Researcher: The target is a bacterial HNH endonuclease, possibly just one domain of it: MAAWLYDKYPYIKSYLDKPKSLEELQRNVGKLEKGYEVHHIVEQTSAERDGYSREDIDAPDNLVRIPTLKHWEITGWYMAPRKDYSGLSPREYLRGKSWDVRRKVGLDALRKFEVLKP

The starting binder is this nanobody: QVQLVESGGGPVEAGGSLRLSCAASGRTSSIQLMAWFRQAPGKEREFLSVLFWASGFASIADSVKGRFTMSRDPAKITVYLQMNGLKPEDTAVYYCAAARVGSGGPDDPFEVFGDWGQGTQVTVSS

Here is the predicted structure of the unmutated complex.
Amino acid sequence: MAAWLYDKYPYIKSYLDKPKSLEELQRNVGKLEKGYEVHHIVEQTSAERDGYSREDIDAPDNLVRIPTLKHWEITGWYMAPRKDYSGLSPREYLRGKSWDVRRKVGLDALRKFEVLKP
Amino acid sequence: QVQLVESGGGPVEAGGSLRLSCAASGRTSSIQLMAWFRQAPGKEREFLSVLFWASGFASIADSVKGRFTMSRDPAKITVYLQMNGLKPEDTAVYYCAAARVGSGGPDDPFEVFGDWGQGTQVTVSS
């Protein structure tokens, strides 16, 4: 067995989790477990840039615990130009948008990557 | 049920290149990972690479890093293993494998890959 696969197994195992409810993802935020990390539903980089407070960005209702590798894939998704956003990245699309629009995009990303139940 | 079919194997001279393909068919909608393994005669199965389907990110085992790369065709459920600088030690049966949502099982990493191809033989002559 390749050492890489054994070393990364907790991350591969969590990556394959079945989708969970929002309540479950949020309830798990306090649990420290290899292969998972805390993720912002409203993406923090774009929200902070547009002047939303740290208090709102870090509020418990904006946090979920998700598989680490899904977090990285979603981060990459926010950064890349997308056809669905007329060639803008989701992060660029969100400039000047409301919290509710940002939250919808964030929840849609979690569904797209099979973290959140449809 | 997912069917995986490898192709592109065969004889090749040392220093040469081959490109293996693995096409997935059947119930492919929940595939999350695709991977390449190989097994040389008398040896245990060796992990080579894994591709995370949603992003297209691939990671390569250190033993073949710099010589092998993994990629996908985003229009199909198909992955490739490009093998350059082949050596006689690369002679093996090469297998494609897939892992689906919810397939994480016991602590054995091989068990997450619930779907396997029949393999394609690569033979590197000196």

Where do they meet?

Modeller: Every structure and outcome here is computed, not measured. Numbering is sequential along each chain, with no antibody scheme. The site combines the target's N-terminal stretch, including helical W4, L5, Y9, Y15 and L16, with its L69, K70, E73, F113 and E114. The binder's CDR1 lies against target Y15 and L16, CDR2 reaches from target W4 to E73 and F113, and CDR3 runs along the N-terminal stretch.

Researcher: The first round is A99G in CDR3, where the alanine rests against target L16. Should I expect it to leave binding intact, or change it?

Modeller: Leave it intact, by prediction. Glycine only grazes target L16, and a few contacts shift elsewhere, so the methyl group seems dispensable. The starting design remains the running best.

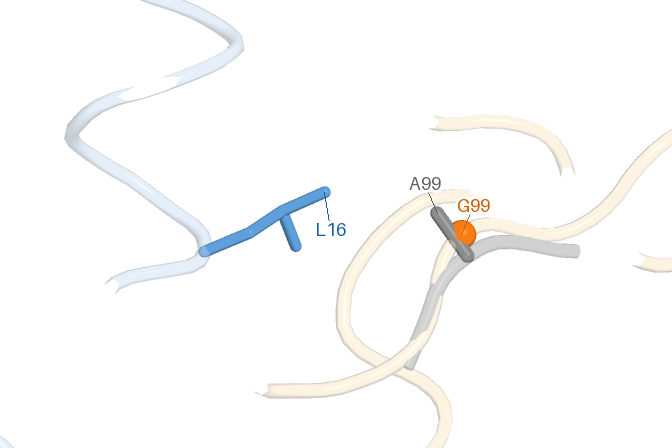
A99G beside target L16, with the old side chain gray, the new one orange and target residues blue. Each close-up shows one of several predicted models, with close polar atoms joined by dashes; the text goes by what most predictions agree on, which may be fewer bonds.

Researcher: What would V101L do to binding strength? This CDR3 valine only brushes target L16 through P19, and E114.

Modeller: Probably strengthen it, and the prediction makes this the running best. Leucine settles against target P19 and E114, while binder F110 gains contact with target L5. The longer side chain likely spans a gap that valine leaves open.

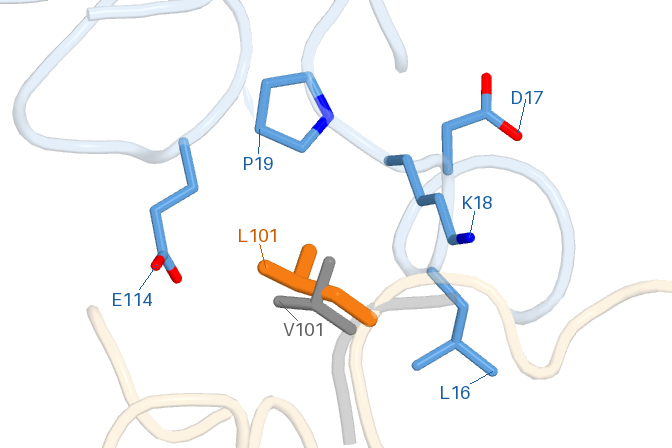
V101L with target L16, D17, K18, P19 and E114.

Researcher: L101K replaces that leucine lying against target P19 and E114. What is the predicted consequence?

Modeller: Decline. Lysine forms a salt bridge with target E114 but leaves P19, and binder Q32 loses its hydrogen bond to target K70. The charge pair apparently fails to repay those losses. Leucine stays.

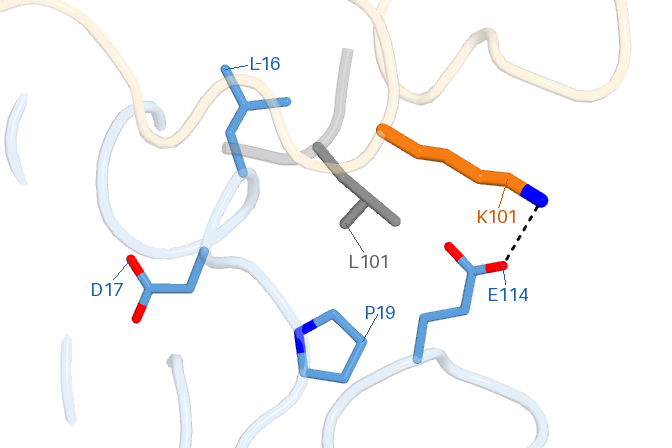
L101K with target L16, D17, P19 and E114.

Researcher: Q32Y and L33K come together in CDR1. Both old residues touch target Y15 and L16, and the glutamine hydrogen-bonds to target K70 and E114. Does binding change?

Modeller: It is predicted to change greatly for the worse, with no reliable placement of the binder. Added bulk or a charge on a nonpolar patch could be responsible, but this round cannot separate them.

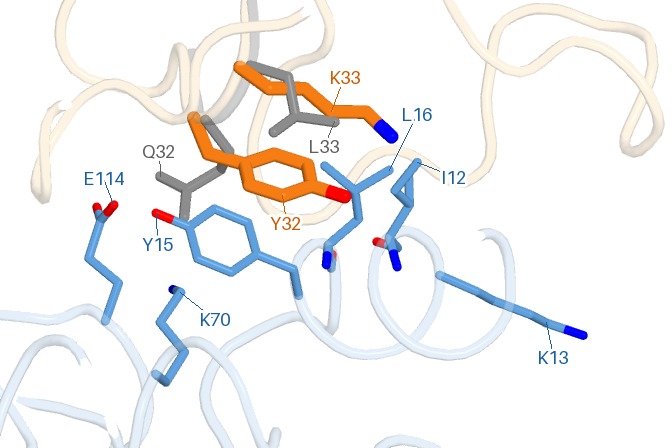
Q32Y and L33K laid onto the earlier design's pose, near target Y15, L16, K70 and E114.

Researcher: What would you expect from S55R in CDR2? The serine sits against target E73, hydrogen-bonding to it through both backbone and side chain.

Modeller: Weaker predicted binding. Arginine still touches target E73, but a hydrogen bond to that residue's backbone replaces the earlier bonds, and no salt bridge appears. Binder L101 also slips off target P19. Serine's short-range geometry seems more useful than an opposite charge.

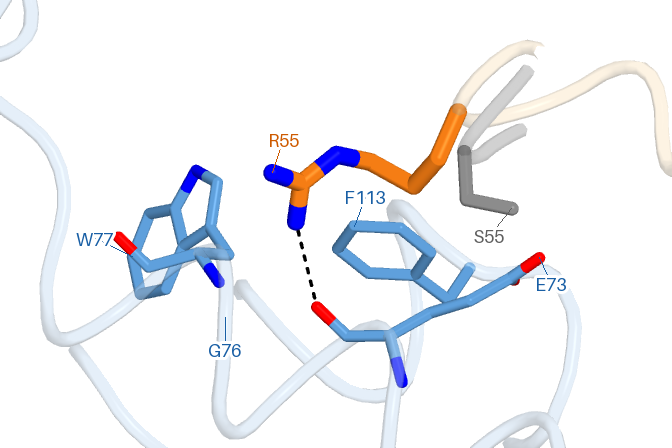
S55R with target E73, G76, W77 and F113.

Researcher: F52N removes a CDR2 ring that lies on target Y15 and L69. Your prediction, briefly?

Modeller: Steep decline. No dependable bound arrangement emerges. A small polar amide is probably a poor substitute for a ring covering these largely nonpolar side chains.

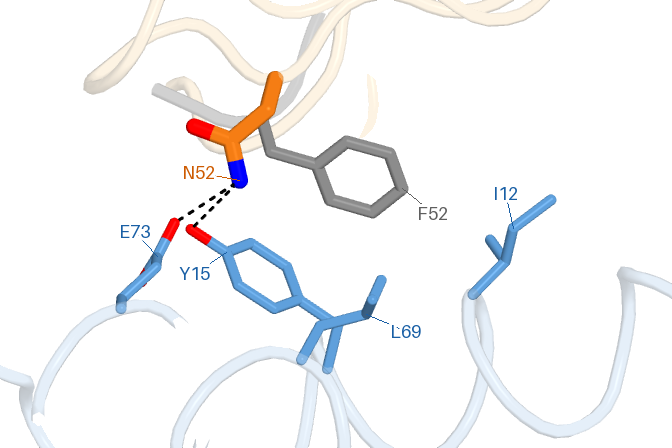
F52N with target I12, Y15, L69 and E73.

Researcher: Next are A54D and A99L, whose alanines touch target F113 and L16 respectively. Should I expect binding to hold or change?

Modeller: Expect a large change for the worse. The binder's position becomes uncertain. Aspartate puts a charge by an aromatic ring and leucine may crowd its neighbours, but neither can be singled out.

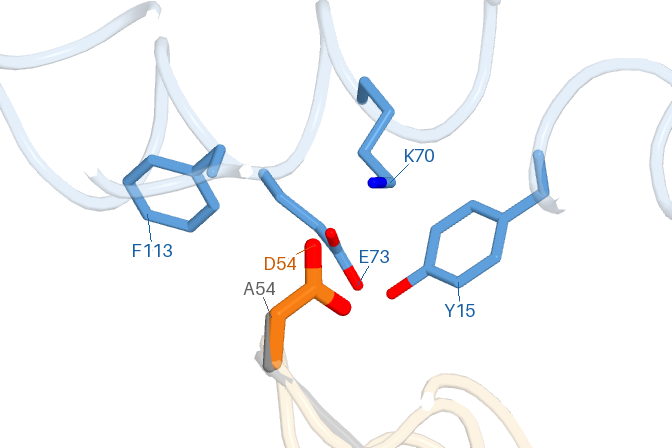
A54D laid onto the earlier design's pose, near target Y15, K70, E73 and F113.

Researcher: What does A99T alone do, at the alanine against target L16?

Modeller: It is predicted to weaken binding severely, leaving no trustworthy pose. Since glycine is tolerated, I infer that this position has too little room for a branched side chain. That would fit the leucine variant too.

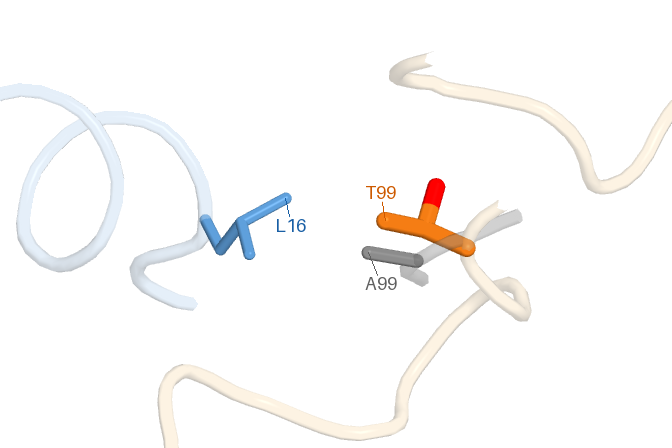
A99T beside target L16.

Researcher: Q32L comes with F110Y. The glutamine contacts target Y15, L16, K70 and E114, and the phenylalanine touches target L5. A verdict on the prediction?

Modeller: Decline. Leucine keeps the contacts with target Y15 and L16 but cannot make glutamine's hydrogen bonds. Tyrosine still meets target L5, while binder A54 loses target F113. The missing bonds are a plausible cause, though the replacements are not separated.

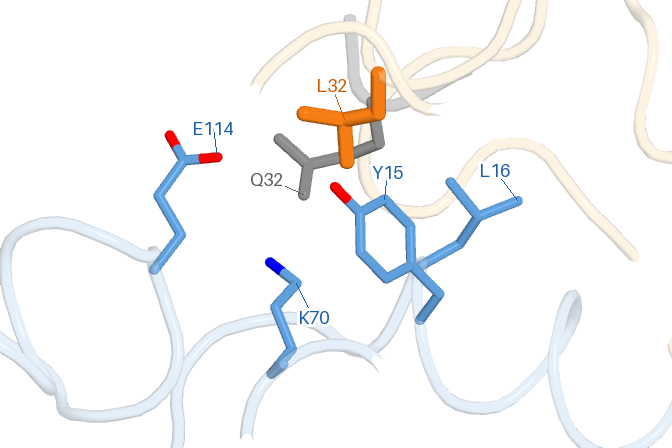
Q32L with target Y15, L16, K70 and E114.

Researcher: Would S29H with F52V leave binding intact or alter it? The CDR1 serine hardly reaches target E114, and the ring covers target Y15 and L69.

Modeller: Alter it for the worse, as modelled. Histidine finds no lasting contact, and valine keeps target Y15 but loses L69. Binder Q32 and S55 lose hydrogen bonding, and A54 leaves target F113. Valine may underfill the ring's space, although histidine could contribute.

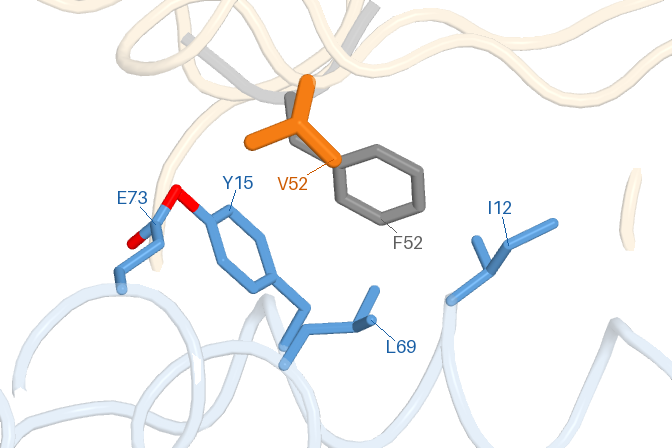
F52V with target I12, Y15, L69 and E73.

Researcher: What might Q32Y do by itself? Again, the glutamine lies on target Y15 and L16 and bonds to target K70 and E114.

Modeller: Sharply weaken predicted binding. No convincing complex forms, so tyrosine does this even without L33K. The leucine variant keeps a pose without those hydrogen bonds, which suggests the ring's bulk is an additional problem.

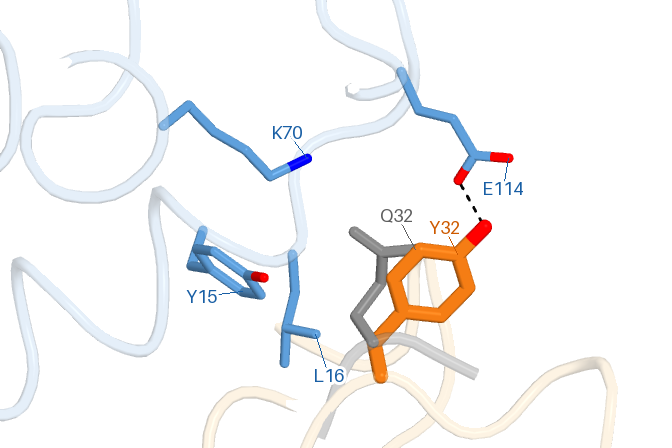
Q32Y with target Y15, L16, K70 and E114.

Researcher: Sum up L101V with G105S. The leucine rests on target P19 and E114, while the CDR3 glycine skims target K13.

Modeller: A predicted decline. Valine returns to glancing contacts, and serine only brushes target Y9. This agrees with the earlier preference for leucine's reach, though serine's own effect is unknown.

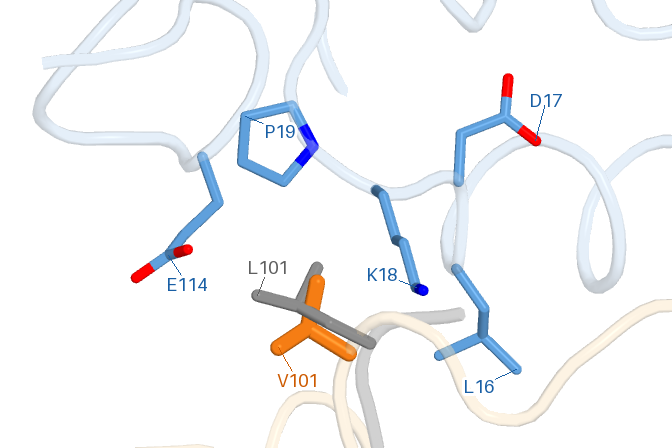
L101V with target L16, D17, K18, P19 and E114.

Researcher: Now L101V is paired with Q32A, replacing that same leucine and the glutamine bonded to target K70 and E114. Is binding intact or changed?

Modeller: Changed for the worse, by prediction. Both shorter side chains make only faint contact, and binder S55 loses its backbone hydrogen bond to target E73. Each shortening may loosen the interface.

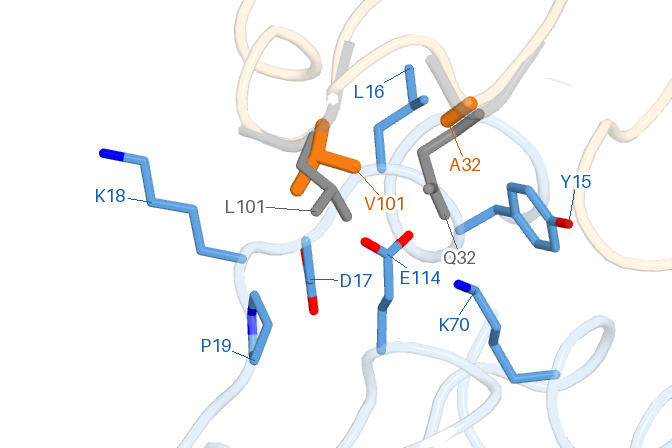
L101V and Q32A with target Y15, L16, P19, K70 and E114.

Researcher: What, if anything, would A54L do? The CDR2 alanine touches target F113.

Modeller: I would expect stronger binding, and it joins V101L in the running best. Leucine also lies against target F113, with no new partner to explain the gain. It may simply cover more of the ring.

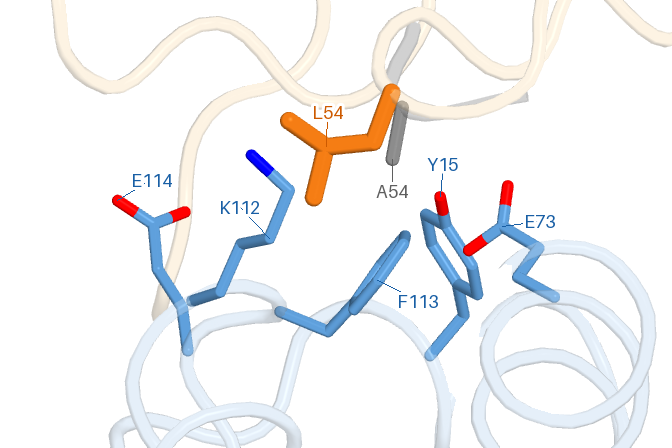
A54L with target Y15, E73, K112, F113 and E114.

Researcher: G102S and P109I come together in CDR3. The glycine shares a backbone-to-backbone hydrogen bond with target L16, and the proline sits on target L5, Y6 and Y9. The predicted effect?

Modeller: Improvement. Both enter the running best, and both keep those contacts. Binder L54 gains target E114, binder L101 moves from target E114 to K18, and binder V112 trades target L16 for I12. The loop may settle more snugly, but neither replacement can take the credit alone.

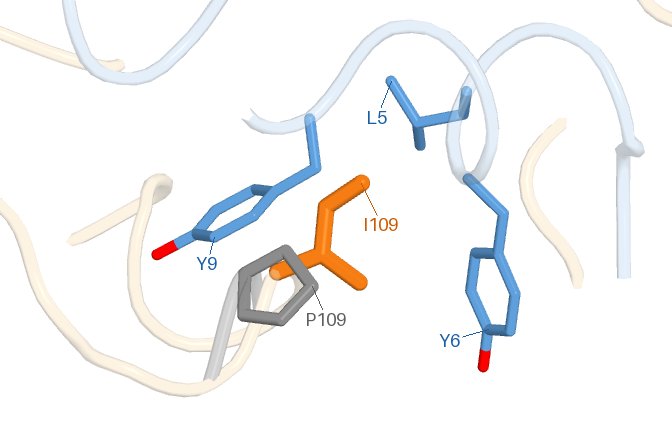
P109I with target L5, Y6 and Y9.

Researcher: Should F52Y with G105D preserve binding or change it? The phenylalanine contacts target Y15 and L69, and the glycine scarcely meets target K13.

Modeller: Change it for the worse, in the prediction. Tyrosine keeps the ring's partners, and aspartate forms a salt bridge with target K13. Binder F47, V50 and F57 find new contacts, but V50 loses target W4, L54 loses target E114, and I109 loses target Y6. Stripping water from the added polar groups may cost more than they return. Neither is kept.

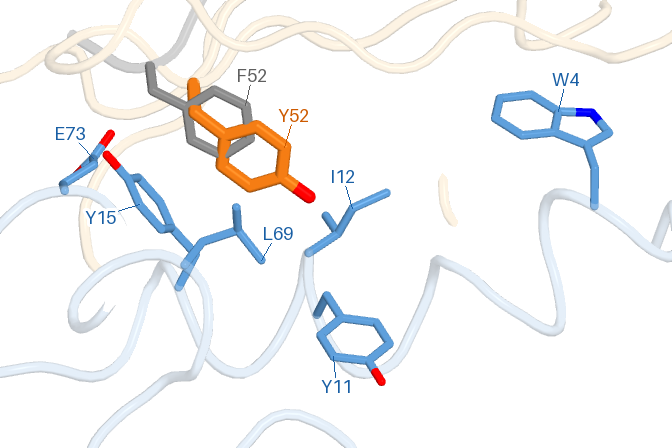
F52Y with target W4, Y11, I12, Y15, L69 and E73.

Researcher: What would Q32A alone do to binding strength? The glutamine still touches target Y15 and L16 and bonds to target K70 and E114.

Modeller: Probably weaken it, according to the prediction. Alanine loses the hydrogen bonds and only grazes target Y15 and L16. Binder L101 picks up target L16, while V112 lets go of target I12. Glutamine seems to supply both the length for packing and a well-placed polar tip, and it stays.

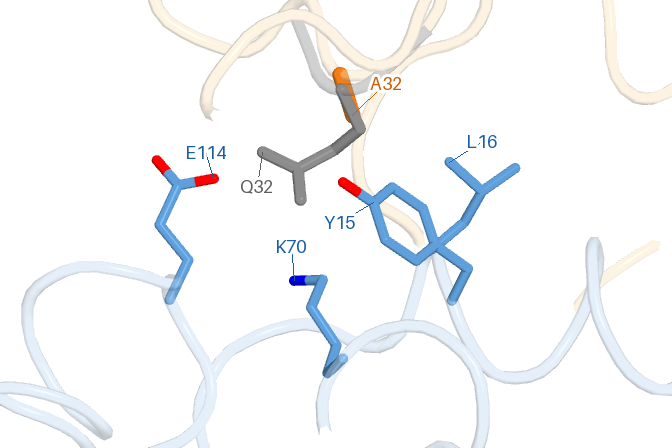
Q32A with target Y15, L16, K70 and E114.

Researcher: Which design is best overall?

Modeller: The one carrying A54L, V101L, G102S and P109I. It is predicted to bind far better than the start, with a confidently modelled interface: QVQLVESGGGPVEAGGSLRLSCAASGRTSSIQLMAWFRQAPGKEREFLSVLFWLSGFASIADSVKGRFTMSRDPAKITVYLQMNGLKPEDTAVYYCAAARLSSGGPDDIFEVFGDWGQGTQVTVSS

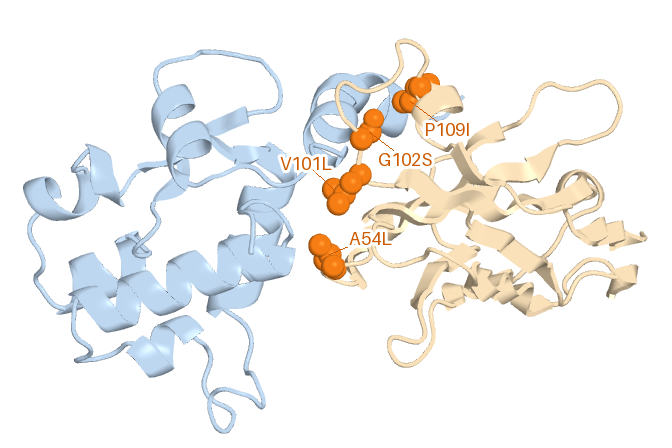
The whole final complex, with the target pale blue, the binder pale orange and side chains that differ from the start as orange spheres.

Researcher: So what does this target want from a binder?

Modeller: The predictions favor close nonpolar cover of target Y15 and L16, with specific hydrogen bonds alongside. On the binder, that means glutamine at 32 reaching target K70 and E114, phenylalanine at 52 over target Y15 and L69, and serine at 55 holding target E73. Position 99 should stay as small as alanine or glycine. Binder L33 and the backbone bond from 102 to target L16 also persist in the best design.

Around that core, the predictions favor leucine at 54 against target F113, and leucine at 101 by the target's K18 and P19 loop. Isoleucine at 109, on target L5, Y6 and Y9, is supported only together with serine at 102.

They disfavor a bulky ring or a very short side chain at 32, a small polar residue at 52, and branching at 99. Every variant that adds a charge also fares worse, even where a salt bridge forms, although several carry a second replacement. A nearby opposite charge on this target is therefore a poor reason to give up good packing or an existing hydrogen bond.